# Reshaping a minibinder for a BON domain protein

The target is a BON domain-containing protein from Planctomycetia, possibly just one domain of it. Its binding site spans helices and neighboring loops, mixing hydrophobic side chains with serines and a glutamate.

Target sequence: MNACDIFTTEPTTVLTSSPLPQLRRLSVTTTDHEVVITGRVTSYYMKQLAQESIRSVLGTRRLLNHVEVCPN

Starting minibinder, 73 residues: SKMRVKGMDVLIWPLPDGRVFAFFEKLSKSQKELIRKLARESGVKSPWDGNDAVLVFKNADAFRAFLEKLENN

The predicted pose of the binder on its target:
Amino acid sequence: MNACDIFTTEPTTVLTSSPLPQLRRLSVTTTDHEVVITGRVTSYYMKQLAQESIRSVLGTRRLLNHVEVCPN
Amino acid sequence: SKMRVKGMDVLIWPLPDGRVFAFFEKLSKSQKELIRKLARESGVKSPWDGNDAVLVFKNADAFRAFLEKLENN
């Protein structure tokens, strides 16, 4: 295993590394088959951005985007 | 990371697959028009959230090329 394999490839770590506060506070639940995002954002745009940010680290698991959109 | 370009604050989010998300915050009307123009010319999708713009670049080279265009305008 090389050093690159220890870098953040998990969905949770991608989101917690985001410069966007709304995305850093989202929660992720991972099983062998699914990744589920939960939490609240202020726009549909932010909800989709969370999904797009982790797309490449899903592997074969499906994504369930359960983020709620609560406009200010 | 964060930087300032042509009076705009830009948040930079490099992703594990090599893409770069760039967030231009609190844009004026003229800044929005400029970003839209340059994104269109560069073939970069530019979804908006009010006065903020997000540009999605396929890699860091594409992002740097866009910044050069922006600085020259």

The binder lays a β-sheet across this site, reaching from target Val14 and Pro19 to the helix bearing target Tyr45, Leu49, Glu52 and Ser53. All structures and binding effects here are a prediction model's educated guesses, not measurements. Each step mutates the reference, meaning the best binder so far.

## 1. p.Asp17Glu, p.Arg19Glu and p.Asp49Thr

Binder Asp17 rests on target Ser56, while Arg19 forms a salt bridge and a backbone hydrogen bond with target Glu52. Binder Asp49 hydrogen-bonds to target Ser43 and touches Tyr45.

These mutations seem to diminish predicted affinity sharply, leaving no reliable binding pose. Charge repulsion between the new Glu19 and target Glu52 is a plausible cause, though untested alone.

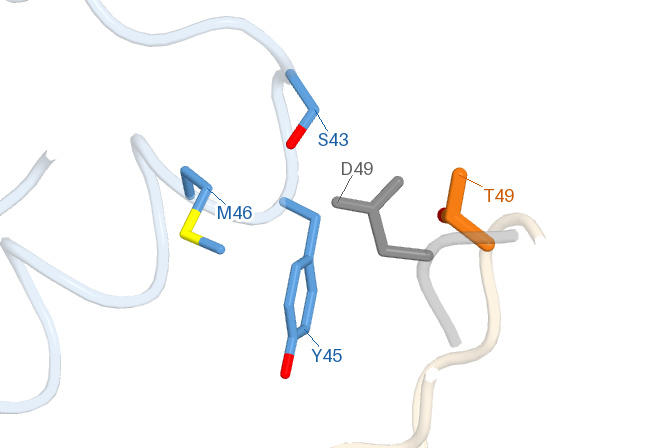
The p.Asp49Thr mutation overlaid on the earlier pose, with the old side chain gray, the new one orange, and target Ser43, Tyr45 and Met46 blue. These views use one predicted model apiece and draw its polar contacts as dashes; the text counts only contacts that most of the models share.

## 2. p.Phe23Ile

Binder Phe23, on strand 3, contacts target Leu20 and Leu49. When p.Phe23Ile enters the reference, predicted binding improves greatly, and the mutation is kept.

Ile23 touches only target Leu20, so extra contact cannot explain the gain. A smaller, β-branched residue suits a strand and may let the sheet settle more comfortably.

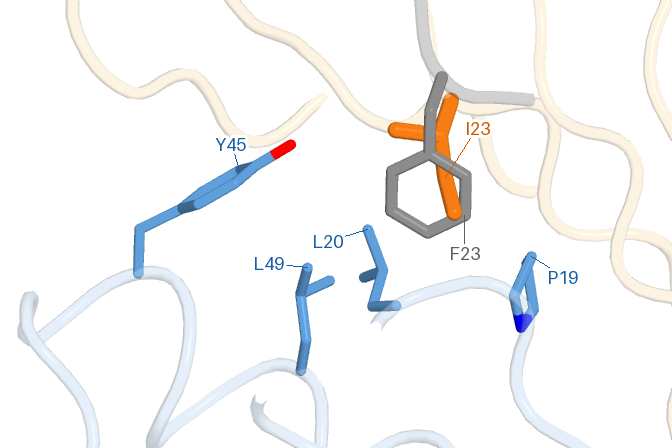
The p.Phe23Ile mutation beside target Pro19, Leu20, Tyr45 and Leu49.

## 3. p.Trp13Tyr

Binder Trp13, on strand 2, nestles among target Val14, Ser18, Pro19, Leu23 and Ser53. Modeling suggests that with tyrosine here, the binder loses much of its affinity.

No trustworthy pose emerges. Tyrosine's single ring probably cannot fill the space that tryptophan's broad indole occupies.

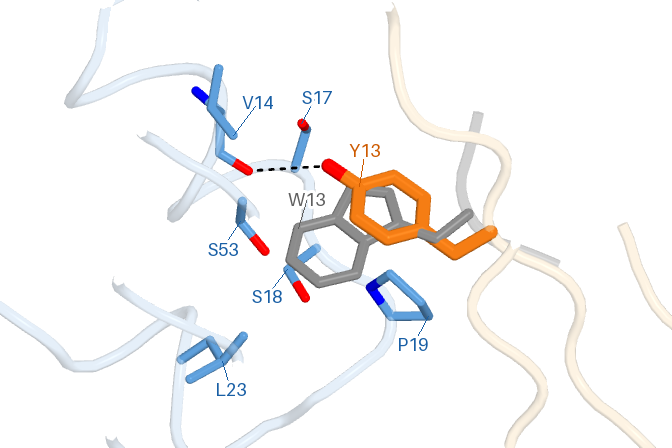
The p.Trp13Tyr mutation among target Val14, Ser18, Pro19, Leu23 and Ser53.

## 4. p.Phe21Asn, p.Asp52Glu and p.Val54Met

Binder Phe21, on strand 3, covers target Glu52 and Ser53. On strand 5, Asp52 grazes target Tyr45, while Val54 shares a backbone hydrogen bond with that tyrosine and touches target Leu49.

The prediction: probably a much worse binder. Asn21 hydrogen-bonds to target Ser53, binder Glu52 brushes target Met46, and Met54 keeps the backbone bond but leans on target Tyr45 instead of Leu49. The new polar contact may not repay the lost hydrophobic packing.

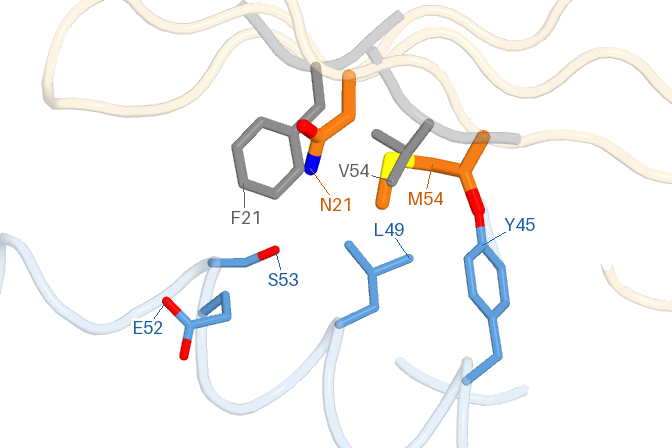
The p.Phe21Asn and p.Val54Met mutations with target Tyr45, Leu49, Glu52 and Ser53.

## 5. p.Lys45Phe

Binder Lys45 sits in a loop, just reaching target Glu52. Phenylalanine here is likely a setback for predicted binding.

Phe45 finds no consistent partner. The swap may sacrifice a weak electrostatic attraction while leaving a greasy ring exposed in this setting.

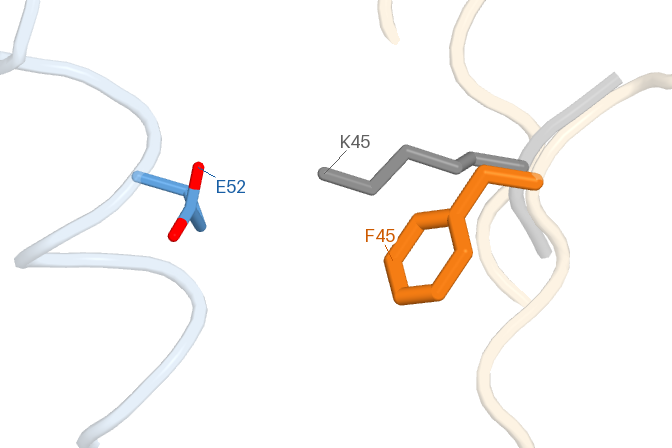
The p.Lys45Phe mutation near target Glu52.

## 6. p.Trp48Ser

Binder Trp48, on strand 4, only skims target Tyr45. If serine replaces it, binding is expected to go down.

Ser48 skims the same residue, so the contacts do not explain the loss. Tryptophan may help support the binder's own fold.

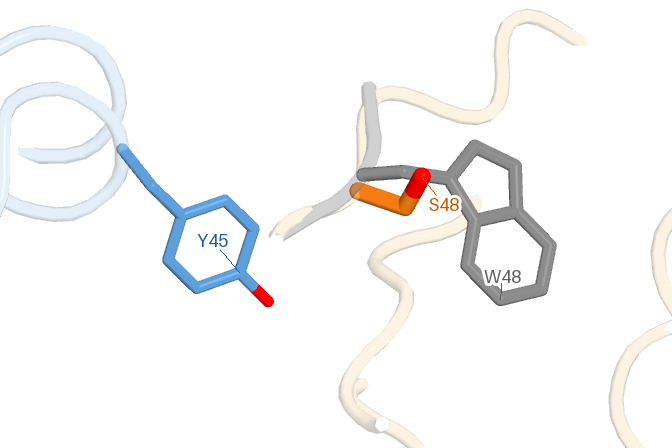
The p.Trp48Ser mutation near target Tyr45.

## 7. p.Glu25Arg, p.Asp49Glu and p.Val54Tyr

In the binder's sheet, Glu25 grazes target Leu20 and Asp49 lies against target Tyr45. Binder Val54 has its backbone bond to that tyrosine and touches target Leu49. Together, the mutations seem to weaken modeled affinity.

Arg25 loses steady contact, Glu49 hydrogen-bonds to target Ser43, and Tyr54 spreads over target Tyr45, Met46 and Leu49 without the backbone bond. Binder Pro16 and Asp17 also pick up target Ile6. Perhaps the bulkier residues shift the sheet unfavorably despite these added contacts.

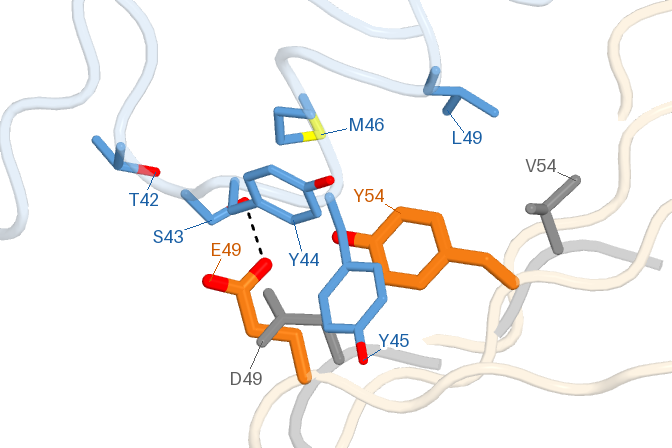
The p.Val54Tyr and p.Asp49Glu mutations with target Ser43, Tyr45, Met46 and Leu49.

## 8. p.Leu15Met, p.Lys45Phe and p.Pro47Leu

Binder Leu15, on strand 2, touches target Ser53. Binder Lys45 and Pro47 make glancing contact with target Glu52 and Tyr45, respectively. When the mutations are introduced, predicted binding improves, and all three join the reference.

Met15 spans target Ser53 and Ser56, Phe45 now lies on target Glu52, and Leu47 covers target Tyr45, Gln48 and Leu49. Replacing proline may regularize strand 4 and position the phenylalanine, which hurt on its own, but the credit belongs to the set.

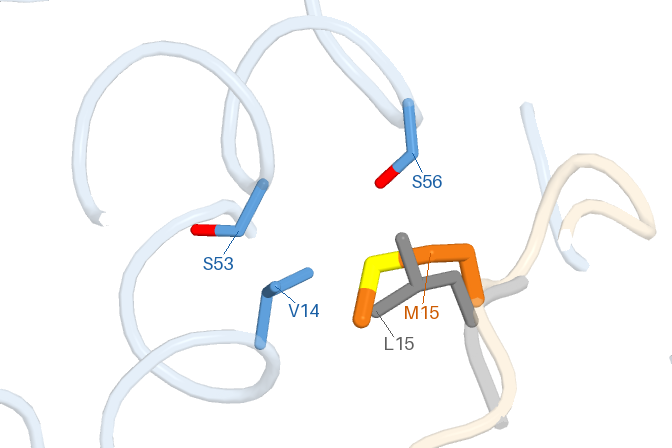
The p.Leu15Met mutation with target Val14, Ser53 and Ser56.

## 9. p.Leu11Ile

Binder Leu11, on strand 2, sits against target Pro19. Modeling suggests that the binder retains its affinity with isoleucine, and the reference keeps leucine.

Ile11 makes the same contact, so either hydrophobic shape apparently serves.

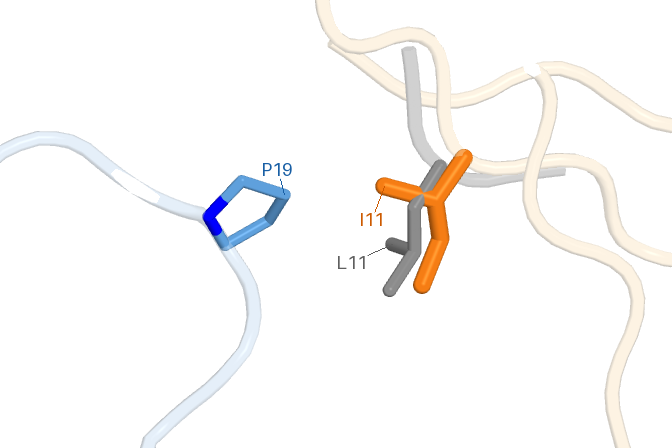
The p.Leu11Ile mutation beside target Pro19.

## 10. p.Trp13Asn, p.Trp48Ala and p.Asp49Ile

Binder Trp13 fills the patch around target Val14, Pro19 and Leu23. On strand 4, Trp48 brushes target Tyr45 and Asp49 rests against it.

The computed verdict is a far poorer binder, with no dependable pose. Removing both tryptophans is a likely cause, since replacing either one already hurt.

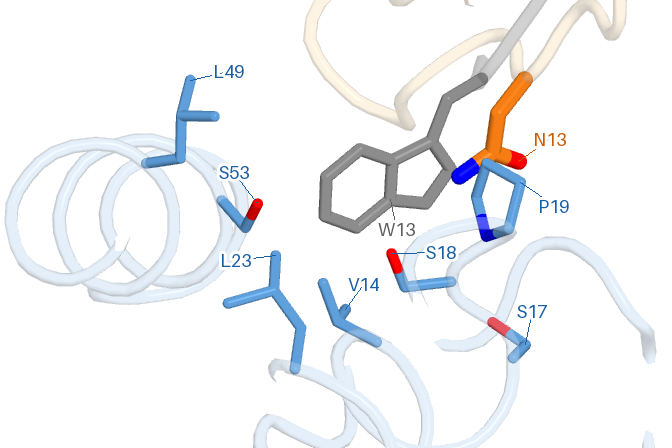
The p.Trp13Asn mutation among target Val14, Ser18, Pro19, Leu23 and Ser53.

## 11. p.Ile23Val, p.Glu33Ala and p.Val54Ala

Binder Ile23 touches target Leu20, Val54 meets target Tyr45 and Leu49, and Glu33, in the binder's first helix, has no regular partner. Trimming all three is likely a wash for predicted binding, so the reference stands.

Val23 and Ala54 preserve those contacts, and Ala33 stays uninvolved. Small hydrophobic residues appear sufficient at both sheet positions.

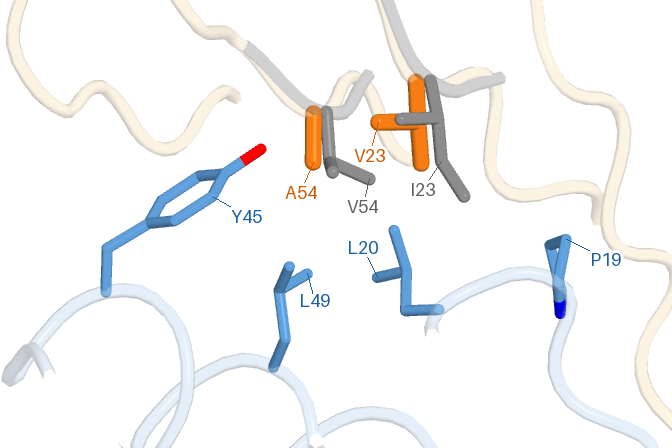
The p.Val54Ala and p.Ile23Val mutations with target Pro19, Leu20, Tyr45 and Leu49.

## 12. p.Leu11Thr, p.Leu47Phe and p.Ala53Arg

Binder Leu11 meets target Pro19, Leu47 covers target Tyr45, Gln48 and Leu49, and Ala53, on strand 5, grazes target Tyr45. If these mutations are applied, binding is predicted to fall steeply.

Every one of those contacts survives, and Phe47 adds target Glu52, leaving the drop unexplained. Threonine's polarity or arginine's bulk and charge could be responsible.

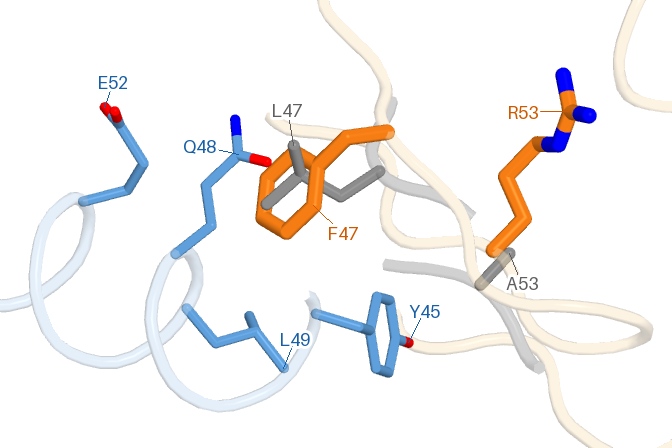
The p.Leu47Phe and p.Ala53Arg mutations with target Tyr45, Gln48, Leu49 and Glu52.

## 13. p.Pro16Trp, p.Phe21Asn and p.Asp52Leu

Binder Pro16 tucks its loop against target Thr9, Val14 and Val57. Binder Phe21 covers target Glu52 and Ser53, and binder Asp52 contacts target Tyr45.

The combination seems to slash predicted affinity, and the binder cannot be placed with confidence. Tryptophan may crowd the loop, while p.Phe21Asn again removes an aromatic surface.

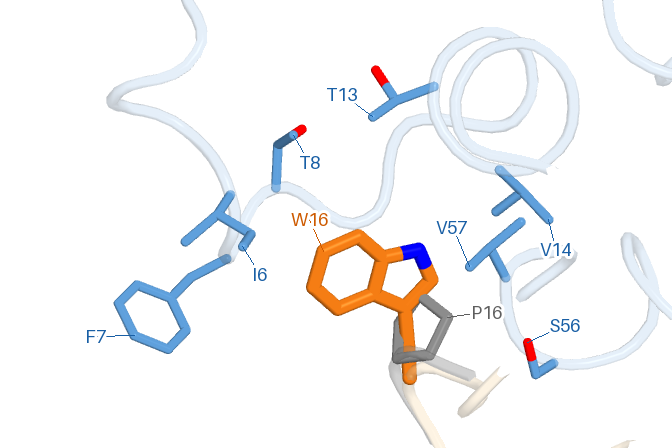
The p.Pro16Trp mutation near target Ile6, Val14, Ser56 and Val57.

## 14. p.Met15Leu, p.Lys37Ser and p.Leu47Tyr

Binder Met15 touches target Ser53 and Ser56, Leu47 meets target Tyr45, Gln48 and Leu49, and the binder's helical Lys37 has no lasting target contact. When these mutations are introduced, modeled binding holds steady, and the reference is unchanged.

Leu15 reaches both serines, Ser37 stays uninvolved, and Tyr47 adds target Glu52. Methionine thus looks dispensable, and position 47 can apparently accommodate a ring.

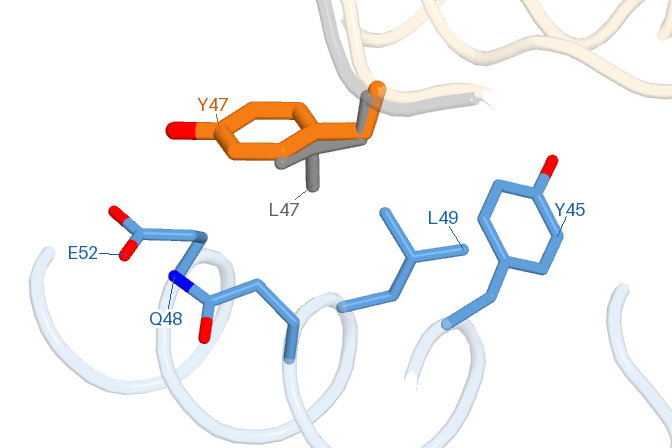
The p.Leu47Tyr mutation with target Tyr45, Gln48, Leu49 and Glu52.

## 15. p.Asp17Thr, p.Asp49Trp and p.Val54Tyr

Binder Asp17 rests on target Ser56. Binder Asp49 and Val54 both touch target Tyr45, with the valine also reaching target Leu49. Modeling suggests a large loss of affinity upon these changes.

No convincing pose remains. Two big aromatics may overcrowd target Tyr45, echoing the decline when both positions grew in step 7.

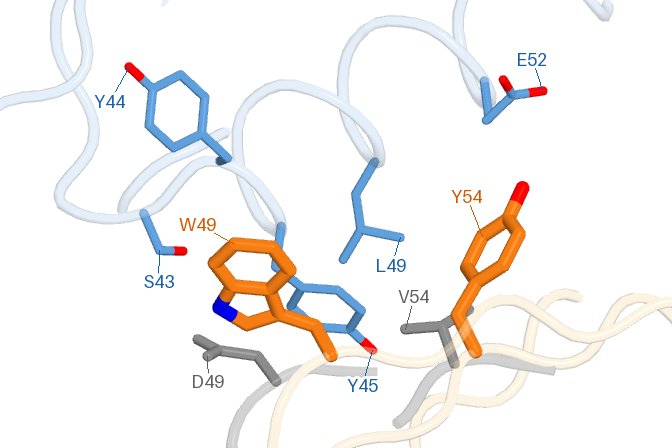
The p.Val54Tyr and p.Asp49Trp mutations with target Ser43, Tyr45 and Leu49.

## 16. p.Pro16Lys, p.Asp17His and p.Phe45Met

In the binder's loops, Pro16 contacts target Thr9, Val14 and Val57, Asp17 meets target Ser56, and Phe45 lies on target Glu52. The forecast: probably a much weaker binder.

Lys16 retains only target Val57, His17 scarcely reaches target Ser56, and Met45 still touches target Glu52. Elsewhere, binder Met15 loses target Ser56, and Arg19 loses its hydrogen bond to the target Glu52 backbone. Removing the rigid proline may loosen the loop and its neighbors.

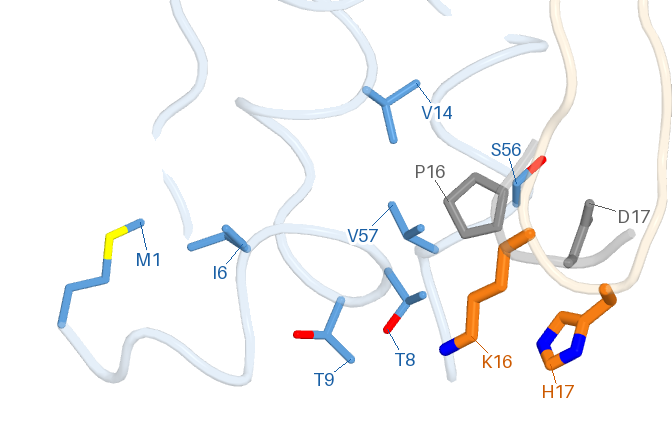
The p.Pro16Lys and p.Asp17His mutations near target Thr9, Val14, Ser56 and Val57.

## 17. p.Ser42Arg

Binder Ser42, in the first helix, makes no persistent target contact. Arginine is likely neutral for predicted binding, and it is not adopted.

Arg42 finds no partner either, presumably because it lies outside the interface.

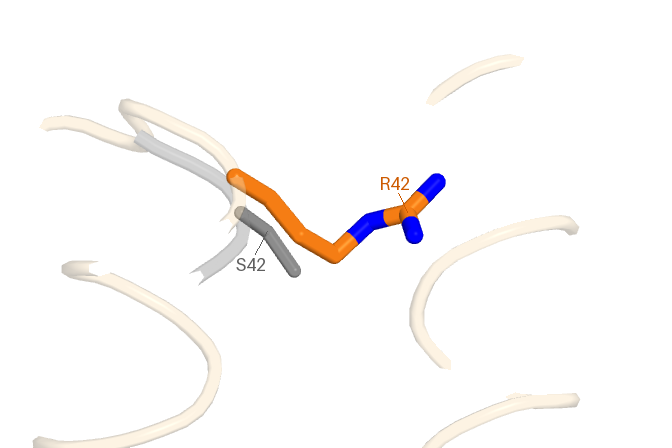
The p.Ser42Arg mutation, with no target residue close enough to draw.

## What this target wants from a binder

The best design is the reference from step 8, carrying p.Leu15Met, p.Phe23Ile, p.Lys45Phe and p.Pro47Leu. It is predicted to bind far better than the start, with a confidently modeled interface.

Final sequence: SKMRVKGMDVLIWPMPDGRVFAIFEKLSKSQKELIRKLARESGVFSLWDGNDAVLVFKNADAFRAFLEKLENN

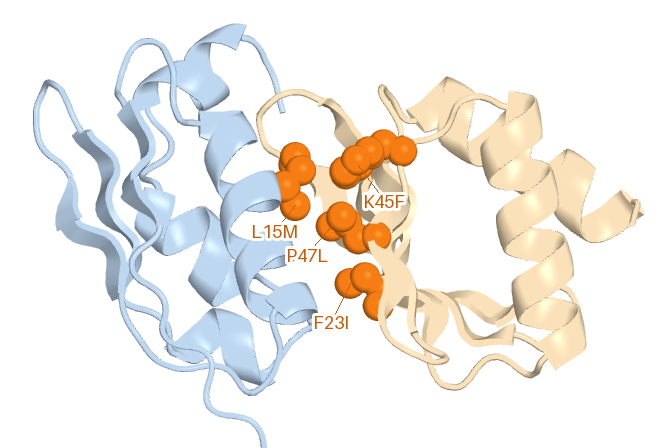
The final complex, with the target pale blue, the binder pale orange, and side chains that differ from the start as orange spheres.

The predictions favor a largely hydrophobic sheet with carefully sized side chains. Binder Trp13 appears to anchor it between target Val14, Pro19 and Leu23. Binder position 23 prefers a compact branched residue against target Leu20, position 11 accepts leucine or isoleucine, and position 15 accepts methionine or leucine.

Along the target helix, the models favor leucine or tyrosine at binder position 47 and valine or alanine at 54. Binder Phe45 appears useful, if at all, only alongside its companion mutations. Binder Trp48 is worth keeping despite its faint contact, as are Pro16, Arg19 and Phe21, although evidence for those three comes from combined mutations.

The predictions discourage shrinking either tryptophan and, more tentatively, placing negative charge opposite target Glu52, disturbing the proline loop, or crowding target Tyr45 from binder positions 49 and 54. Fit appears to matter more than added contacts.